User: A leucine on a helix rich in acidic residues marks this site on a plasmid stabilization protein from Rhodospirillales.

The target sequence is: MKQLSAMPRADATRLLDRLEEIALAPEVQHPNVLPLVGTPGSFRVRQGDWRAVFSIEEGDVVVERVAHRREVYR

The starting nanobody is: EVQLVESGGGLVQPGGSLTLSCAASGFDFSFYAMAWYRQAPGKKRELVAGITTSGTTLYMDSVKGRFTISRDNAKNSVYLQMNSLRAEDTAVYYCARKPVRRAGSNPPSSSWGQGTLVTVSS

The predicted pose of the binder on its target:
């Protein structure tokens, strides 16, 4: 997870904590988690200015990428 | 090899208390979220409590205020303190490792222990 190491440490910790909460209870609705339009089975989660794209594979959270909100406008 | 070994289950009266322990080995324990799940006969396995690597806890509604999850990274162990036990808490309790993994890597998936039986009988 190269993009997590490039984040400020506090932001990386909060994002990872959110992803771990999703992994603990993937069937529960989580705040700021939305399906990706046009990509079935993929989701995004927002934590501050950072977003992670992930999927649920056999109950496991699999992170596909992490981006800052400015990069999302591309 | 990843091993999760639960202990502390047993027979207890309603209103009683038990402490479950899970000893972990074969992986770097401090890097993984951990959880307790339970399964009663004829029911699906359900989350009881979880704890993240930073120590954030999550509980199912029916156990809030009664159960407490904790971890001790120095002992590679996770615990479940169960107070005010009720008959509906009767189940096999499982310790689990719940990774957040990177796409395209070949990391370990979720791992489960063998379970420890808790019976709450009037």
């Amino acid at each position: 997870m190269k993009q997590l190491s490039a984040m400020p440490r506090a932001d990386a910790t909060r994002l990872l904590d959110r992803l771990e909460e999703i992994a603990l209870a993937p069937e529960v609705q989580h705040p700021n988690v939305l399906p990706l339009v046009g990509t079935p089975g993929s989701f995004r989660v927002r934590q501050g200015d950072w977003r992670a794209v992930f999927s649920i594979e056999e109950g496991d959270v699999v992170v596909e990428r992490v981006a800052h909100r400015r990069e999302v406008y591309r | 090899e990843v091993q999760l070994v639960e202990s502390g289950g047993g027979l207890v009266q309603p209103g009683g208390s038990l402490t479950l322990s899970c000893a972990a080995s074969g992986f770097d324990f401090s890097f993984y979220a951990m959880a307790w799940y339970r399964q009663a006969p004829g029911k699906k396995r359900e989350l009881v409590a979880g704890i993240t690597t930073s120590g954030t806890t999550l509980y199912m509604d029916s156990v809030k205020g009664r159960f407490t999850i904790s971890r001790d990274n120095a002992k590679n162990s996770v615990y479940l303190q169960m107070n005010s036990l009720r008959a509906e808490d009767t189940a096999v309790y499982y310790c689990a490792r719940k990774p957040v993994r990177r796409a395209g890597s070949n990391p370990p998936s979720s791992s489960w222990g063998q379970g420890t039986l808790v019976t709450v009988s009037s």

How do they meet?

Reply: All structures and changes in binding here are computed predictions, not measurements. That leucine, target L24, is surrounded by binder A33, Y37, L58 and K98. CDR2 hydrogen-bonds to target D17 and E20 on the same helix, while CDR3 pairs backbone to backbone with the target strand at V61 and V63. The starting nanobody is the first reference, meaning the best design so far, on which each variant is built.

User: What does I51L/S110R do to the binder?

Reply: It is predicted to be neutral. Either residue at CDR2 position 51 only grazes target L24. In CDR3, S110 hydrogen-bonds to target D60, whereas arginine finds no lasting partner. New packing of binder P99 on target D60 and binder V100 on target L16 may offset that loss. The reference stays.

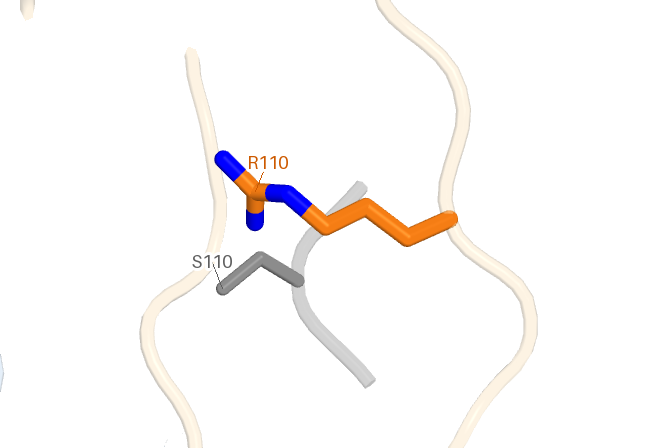
S110R is shown with the old binder laid onto the new pose, old side chain gray and new orange; target residues, blue in close-ups, are too distant to appear here. Each close-up shows one of several predicted models, with close polar atoms joined by dashes; the text counts only contacts that most of the models share.

User: And K98M/R101V, in CDR3?

Reply: Predicted affinity is far lower. In the reference, K98 rests against target L24, and R101 forms salt bridges with target E57 and D60. The variant cannot be placed reliably. Removing positive charges beside an acidic surface is a plausible cause, though the mutations cannot be judged separately.

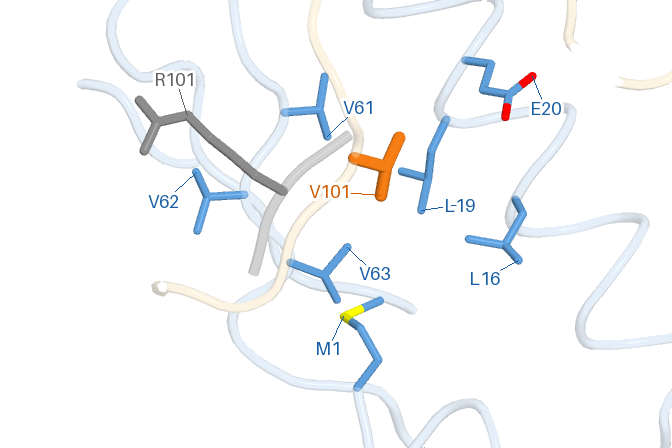
R101V is shown with target residues including V61, V62 and V63.

User: What about S54N in CDR2?

Reply: The modelled interface is about as good as before. Serine's hydrogen bond to target D17 gives way to glancing contacts with T13, D17 and E20, while binder K98 gains packing on target A23. That hydrogen bond seems dispensable, but the mutation is not kept.

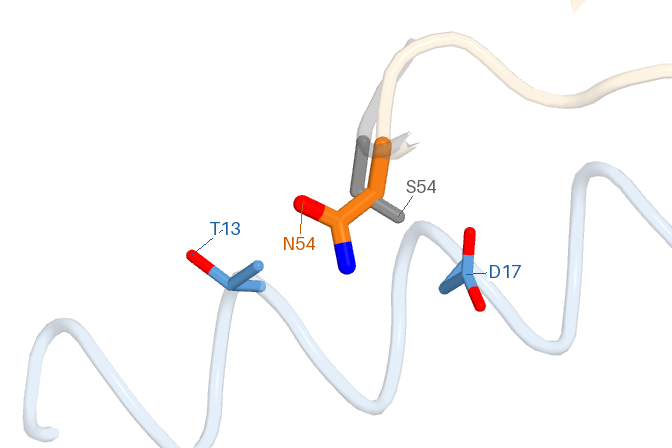
S54N is shown beside target T13 and D17.

User: How does R102F fare?

Reply: It is predicted to boost binding greatly. Arginine at this CDR3 position lies against target M1 alone, whereas phenylalanine reaches M1, L4 and V63. These form a nonpolar patch, which probably suits an aromatic ring better than a charged group. Nearby, binder T52, K98 and V100 gain packing on target E21, A23 and L16, respectively, although binder R101 loses its salt bridge to target E57. This variant becomes the reference.

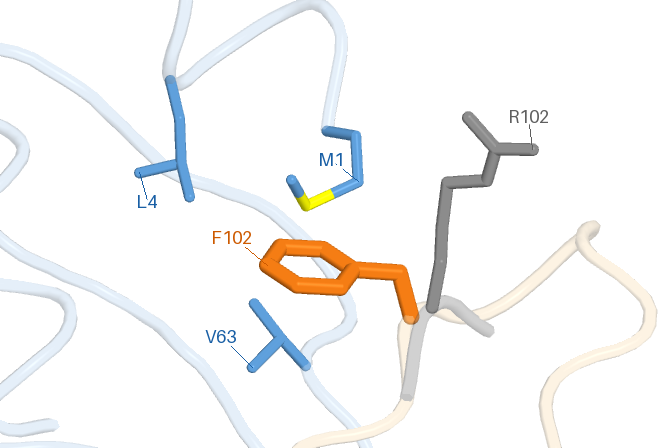
R102F is shown with target M1, L4 and V63.

User: What happens with S54L/G55L?

Reply: The modelled interface improves, and both CDR2 mutations are carried forward. L54 packs against target D17 in place of serine's hydrogen bond, while position 55 has no stable target contact before or after. Framework Y37 gains a hydrogen bond to target E27, and binder T52 and T56 lose packing on target D17 and E21. These mixed changes do not reveal which leucine helps.

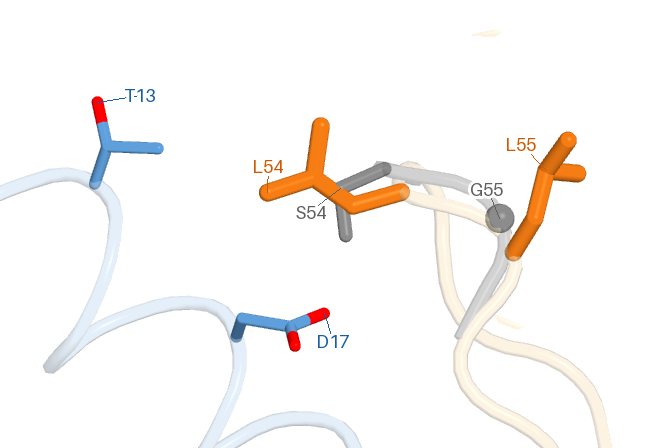
S54L/G55L is shown near target T13 and D17.

User: And S109K in CDR3?

Reply: Predicted affinity is essentially unchanged, so the reference stands. Serine only brushes target D60, while lysine forms a salt bridge with target E58. Charge pairs at a surface often gain little over their interactions with water, which may apply here.

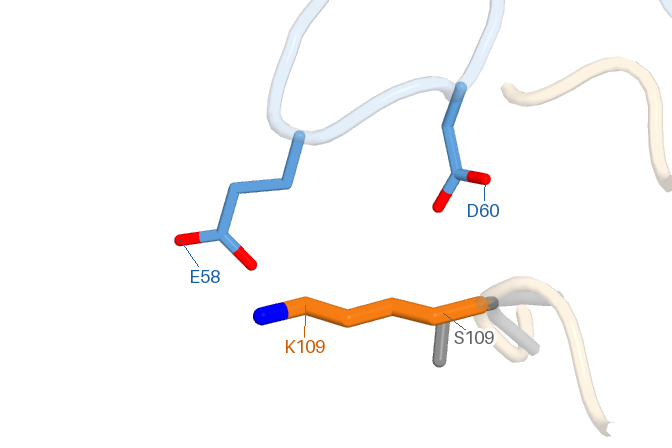
S109K is shown with target E58 and D60.

User: What does A33P do in CDR1?

Reply: It is predicted to be neutral and is not adopted. Proline sits against target E20 and L24 just as alanine does, suggesting that either compact side chain fits.

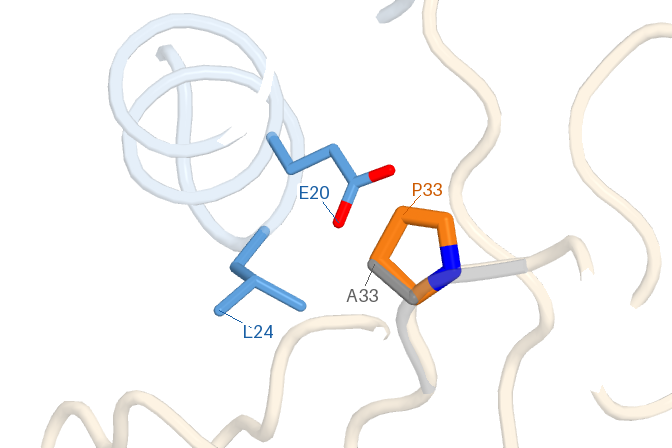
A33P is shown against target E20 and L24.

User: How about T53D/R101G/F102W?

Reply: The modelled interface deteriorates sharply. The binder shifts, and all three positions lose their hold: 53 on target E20, 101 on D60 and the strand, and 102 on the nonpolar patch. Aspartate may repel target E20, glycine may loosen the paired backbone, and tryptophan may be too large, but their effects are not separated.

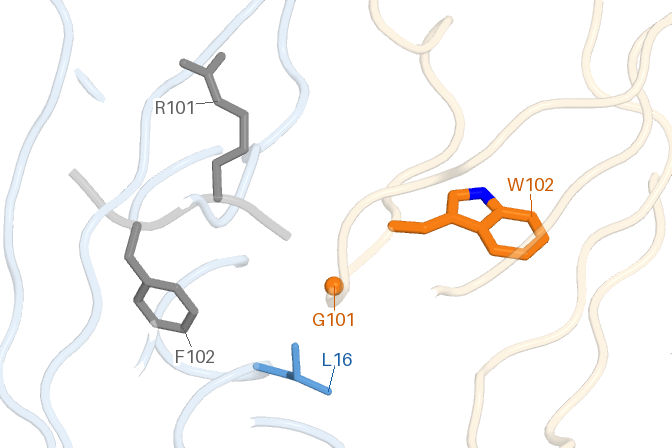
F102W and R101G are shown with target L16, the old binder laid onto the new pose.

User: What comes of K98R/P107D/S109K?

Reply: This CDR3 combination is predicted to be beneficial and becomes the reference. K98 simply packs against target A23 and L24. R98 keeps the L24 packing, hydrogen-bonds to the target backbone at A23, L24 and G59, and forms a salt bridge with D60. Arginine's broad guanidinium group can donate hydrogen bonds in several directions, which suits this meeting of helix and loop.

Position 107 stays clear of the target, and K109 again pairs with target E58. Since S109K alone is neutral, K98R is the likeliest contributor, but no variant isolates it.

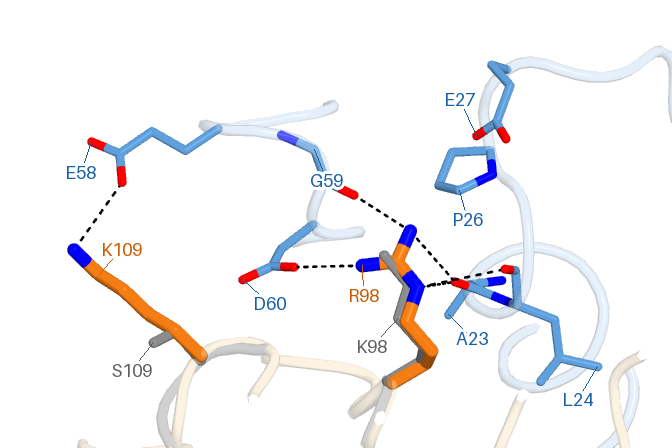
K98R and S109K are shown with target residues including A23, L24, E58, G59 and D60.

User: And M34L/R98D/A103M?

Reply: It is far inferior by the score, with no dependable pose. In the reference, M34 in CDR1 hardly meets target L24, and A103 pairs with the backbone of target V63 and rests on E64. Aspartate at 98 cannot supply arginine's hydrogen bonds and would bring negative charge near target D60, a likely but unisolated cause.

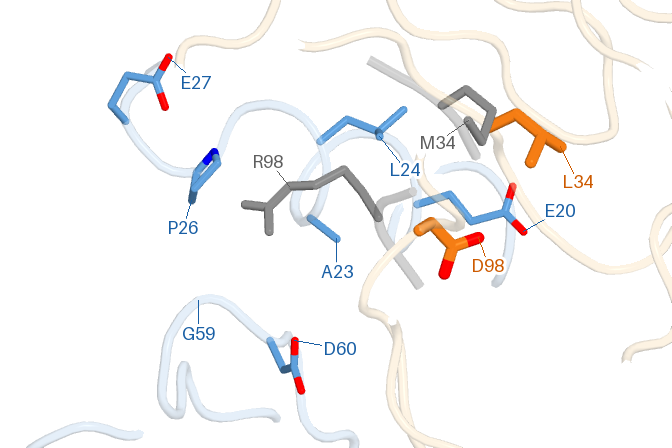
R98D and M34L are shown with target residues including A23, L24 and D60.

User: What does A103Y do?

Reply: Predicted binding stays about level, and alanine is retained. Tyrosine preserves the backbone hydrogen bond with target V63 but loses the packing on E64. The main chain appears to matter more than the side chain here.

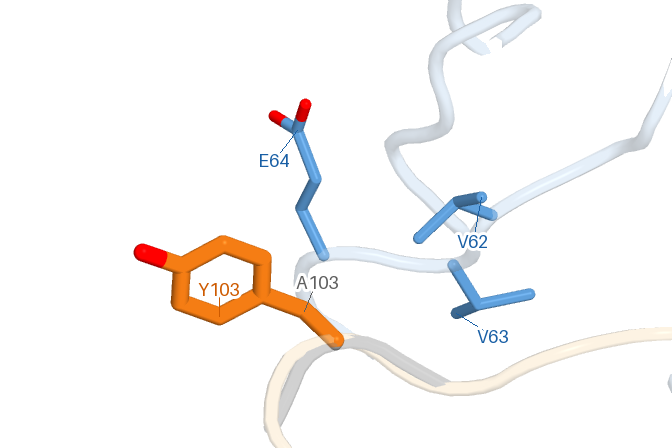
A103Y is shown beside target V62, V63 and E64.

User: How does A33H/G50M/R98L compare?

Reply: It is predicted to be strongly deleterious, and no trustworthy arrangement emerges. Binder A33, G50 in CDR2 and R98 all lie near target L24 in the reference. Larger residues at 33 and 50 could crowd it, while leucine at 98 cannot reproduce arginine's polar bonds.

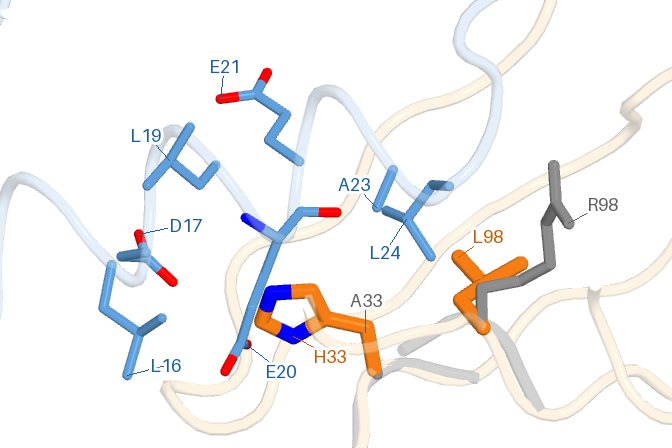
R98L and A33H are shown with target residues including E20, A23 and L24, the variant laid onto the earlier design's pose.

User: What about T53H/P99F?

Reply: Predicted affinity is much lower. Histidine keeps threonine's hydrogen bonds and packing with target E20. In CDR3, P99 skims target A23 and V61, and phenylalanine skims only V61. The clearer losses lie elsewhere: binder A33 no longer packs against target L24, and binder Y37 and R98 lose hydrogen bonds to target E27 and the L24 backbone, respectively. The added bulk may disturb the fit around the end of the helix.

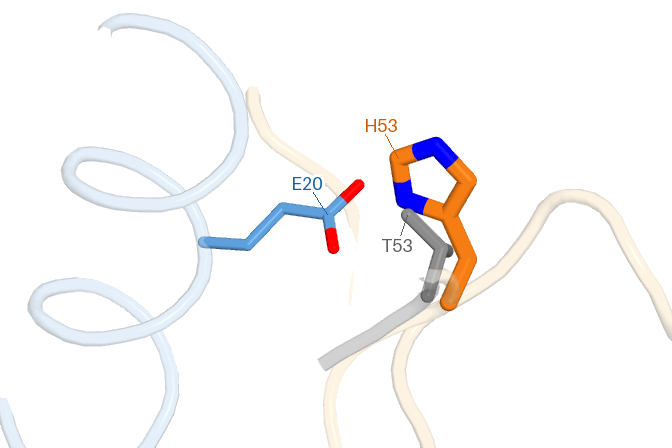
T53H is shown with target E20.

User: And R98H/R101V/D107Y?

Reply: The modelled interface deteriorates badly. Histidine merely rests on target A23, without arginine's polar network. V101 keeps the backbone pairing with target V61 and V63 but loses the D60 salt bridge. The links from binder Y37 to target E27 and binder K109 to target E58 also disappear. Y107 gains packing on target V62, as do binder T56 and L58 on target E21, but this apparently cannot replace the polar contacts.

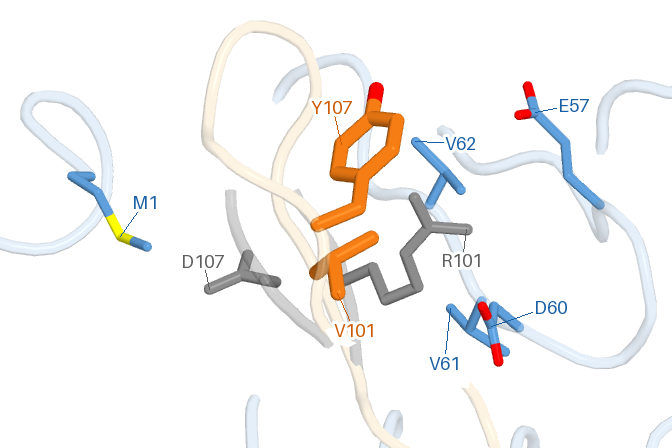
R101V and D107Y are shown with target M1, E57, D60, V61 and V62.

User: What is the result of T53R/L54Y/R98W?

Reply: It is predicted to diminish binding severely, leaving the pose too uncertain to read new contacts. In the reference, T53 and L54 fit against target E20 and D17. Both become bulkier, while tryptophan at 98 removes the charge that pairs with target D60. Crowding and lost polar bonds could each contribute.

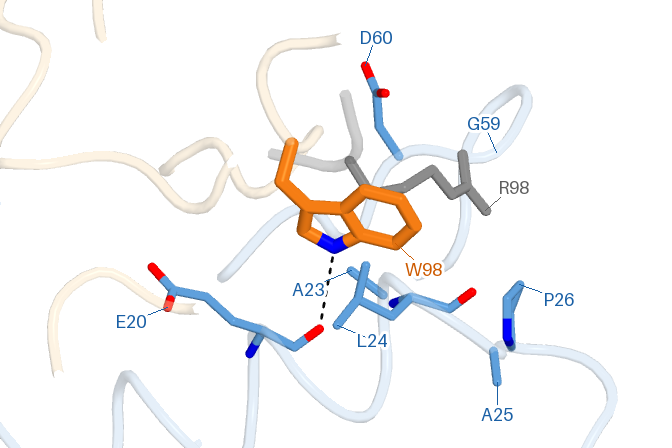
R98W is shown with target residues including A23, L24, G59 and D60.

User: How does P99L/V100Y fare?

Reply: It is inferior by the score. Leucine, like proline, makes only faint contact with target A23 and V61. Tyrosine keeps valine's packing on target L16, L19 and E20 and extends to V61 and V63, but binder A33 and R101 lose packing on target E20 and D60. A larger residue between helix and strand may displace its neighbours, though P99L could share responsibility.

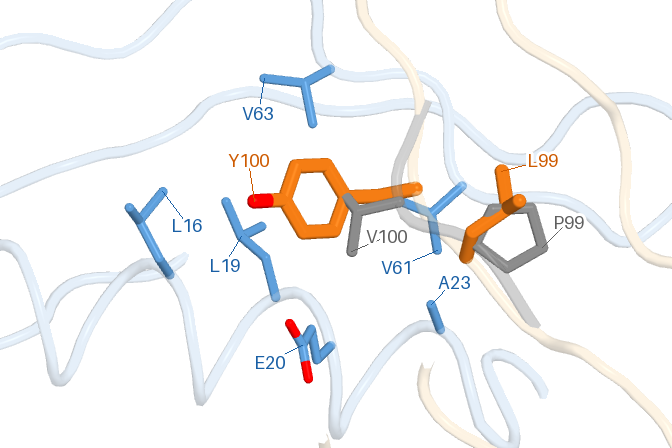
P99L/V100Y is shown with target L16, L19, E20, A23, V61 and V63.

User: And G50W/R98Y?

Reply: Predicted affinity is far lower, and the binder has no reliable placement. Tryptophan adds a large ring where glycine sits at the edge of target L24, and tyrosine lacks arginine's charge and spread of hydrogen-bond donors. Either could be responsible.

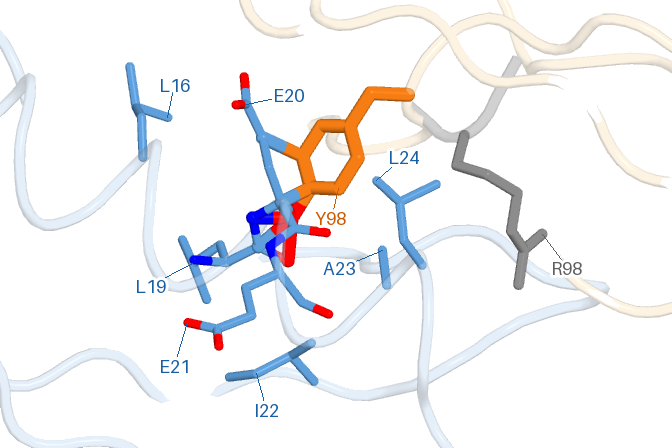
R98Y is shown with target residues including E20, A23 and L24.

User: Which design is best overall?

Reply: The one carrying S54L/G55L/K98R/R102F/P107D/S109K. It is far superior to the start by the score, and its interface is modelled with confidence.

Its sequence is: EVQLVESGGGLVQPGGSLTLSCAASGFDFSFYAMAWYRQAPGKKRELVAGITTLLTTLYMDSVKGRFTISRDNAKNSVYLQMNSLRAEDTAVYYCARRPVRFAGSNDPKSSWGQGTLVTVSS

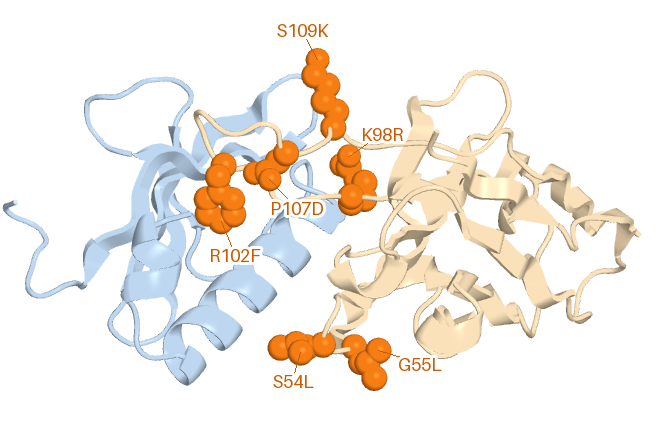
The whole final complex is shown with the target pale blue, the binder pale orange and side chains that differ from the start as orange spheres.

User: What does this target want from a binder?

Reply: The predictions favor a CDR3 whose backbone at 101 and 103 pairs with the target strand, with phenylalanine at 102 covering target M1, L4 and V63. That is the only gain traced to a single mutation. They also favor arginines at 98 and 101 beside target D60, with R98 reaching the backbone around target L24, and a modest nonpolar residue such as V100 between helix and strand.

Along the helix, the favored design has binder T52, T53 and T56 hydrogen-bonding to target D17 and E20, leucines at 54 and 55, a compact residue at 33, and Y37 bonding to target L24 and E27. Binder positions 51, 103, 109 and 110 tolerate the substitutions seen in neutral variants.

The predictions disfavor combinations that remove positive charge at 98 or 101, or add substantial bulk at 33, 50, 53, 99 or 100, although these warnings all come from variants with several mutations. An extra salt bridge or more packing does not by itself ensure higher predicted affinity, especially when it disturbs existing contacts with target E20, L24 and D60.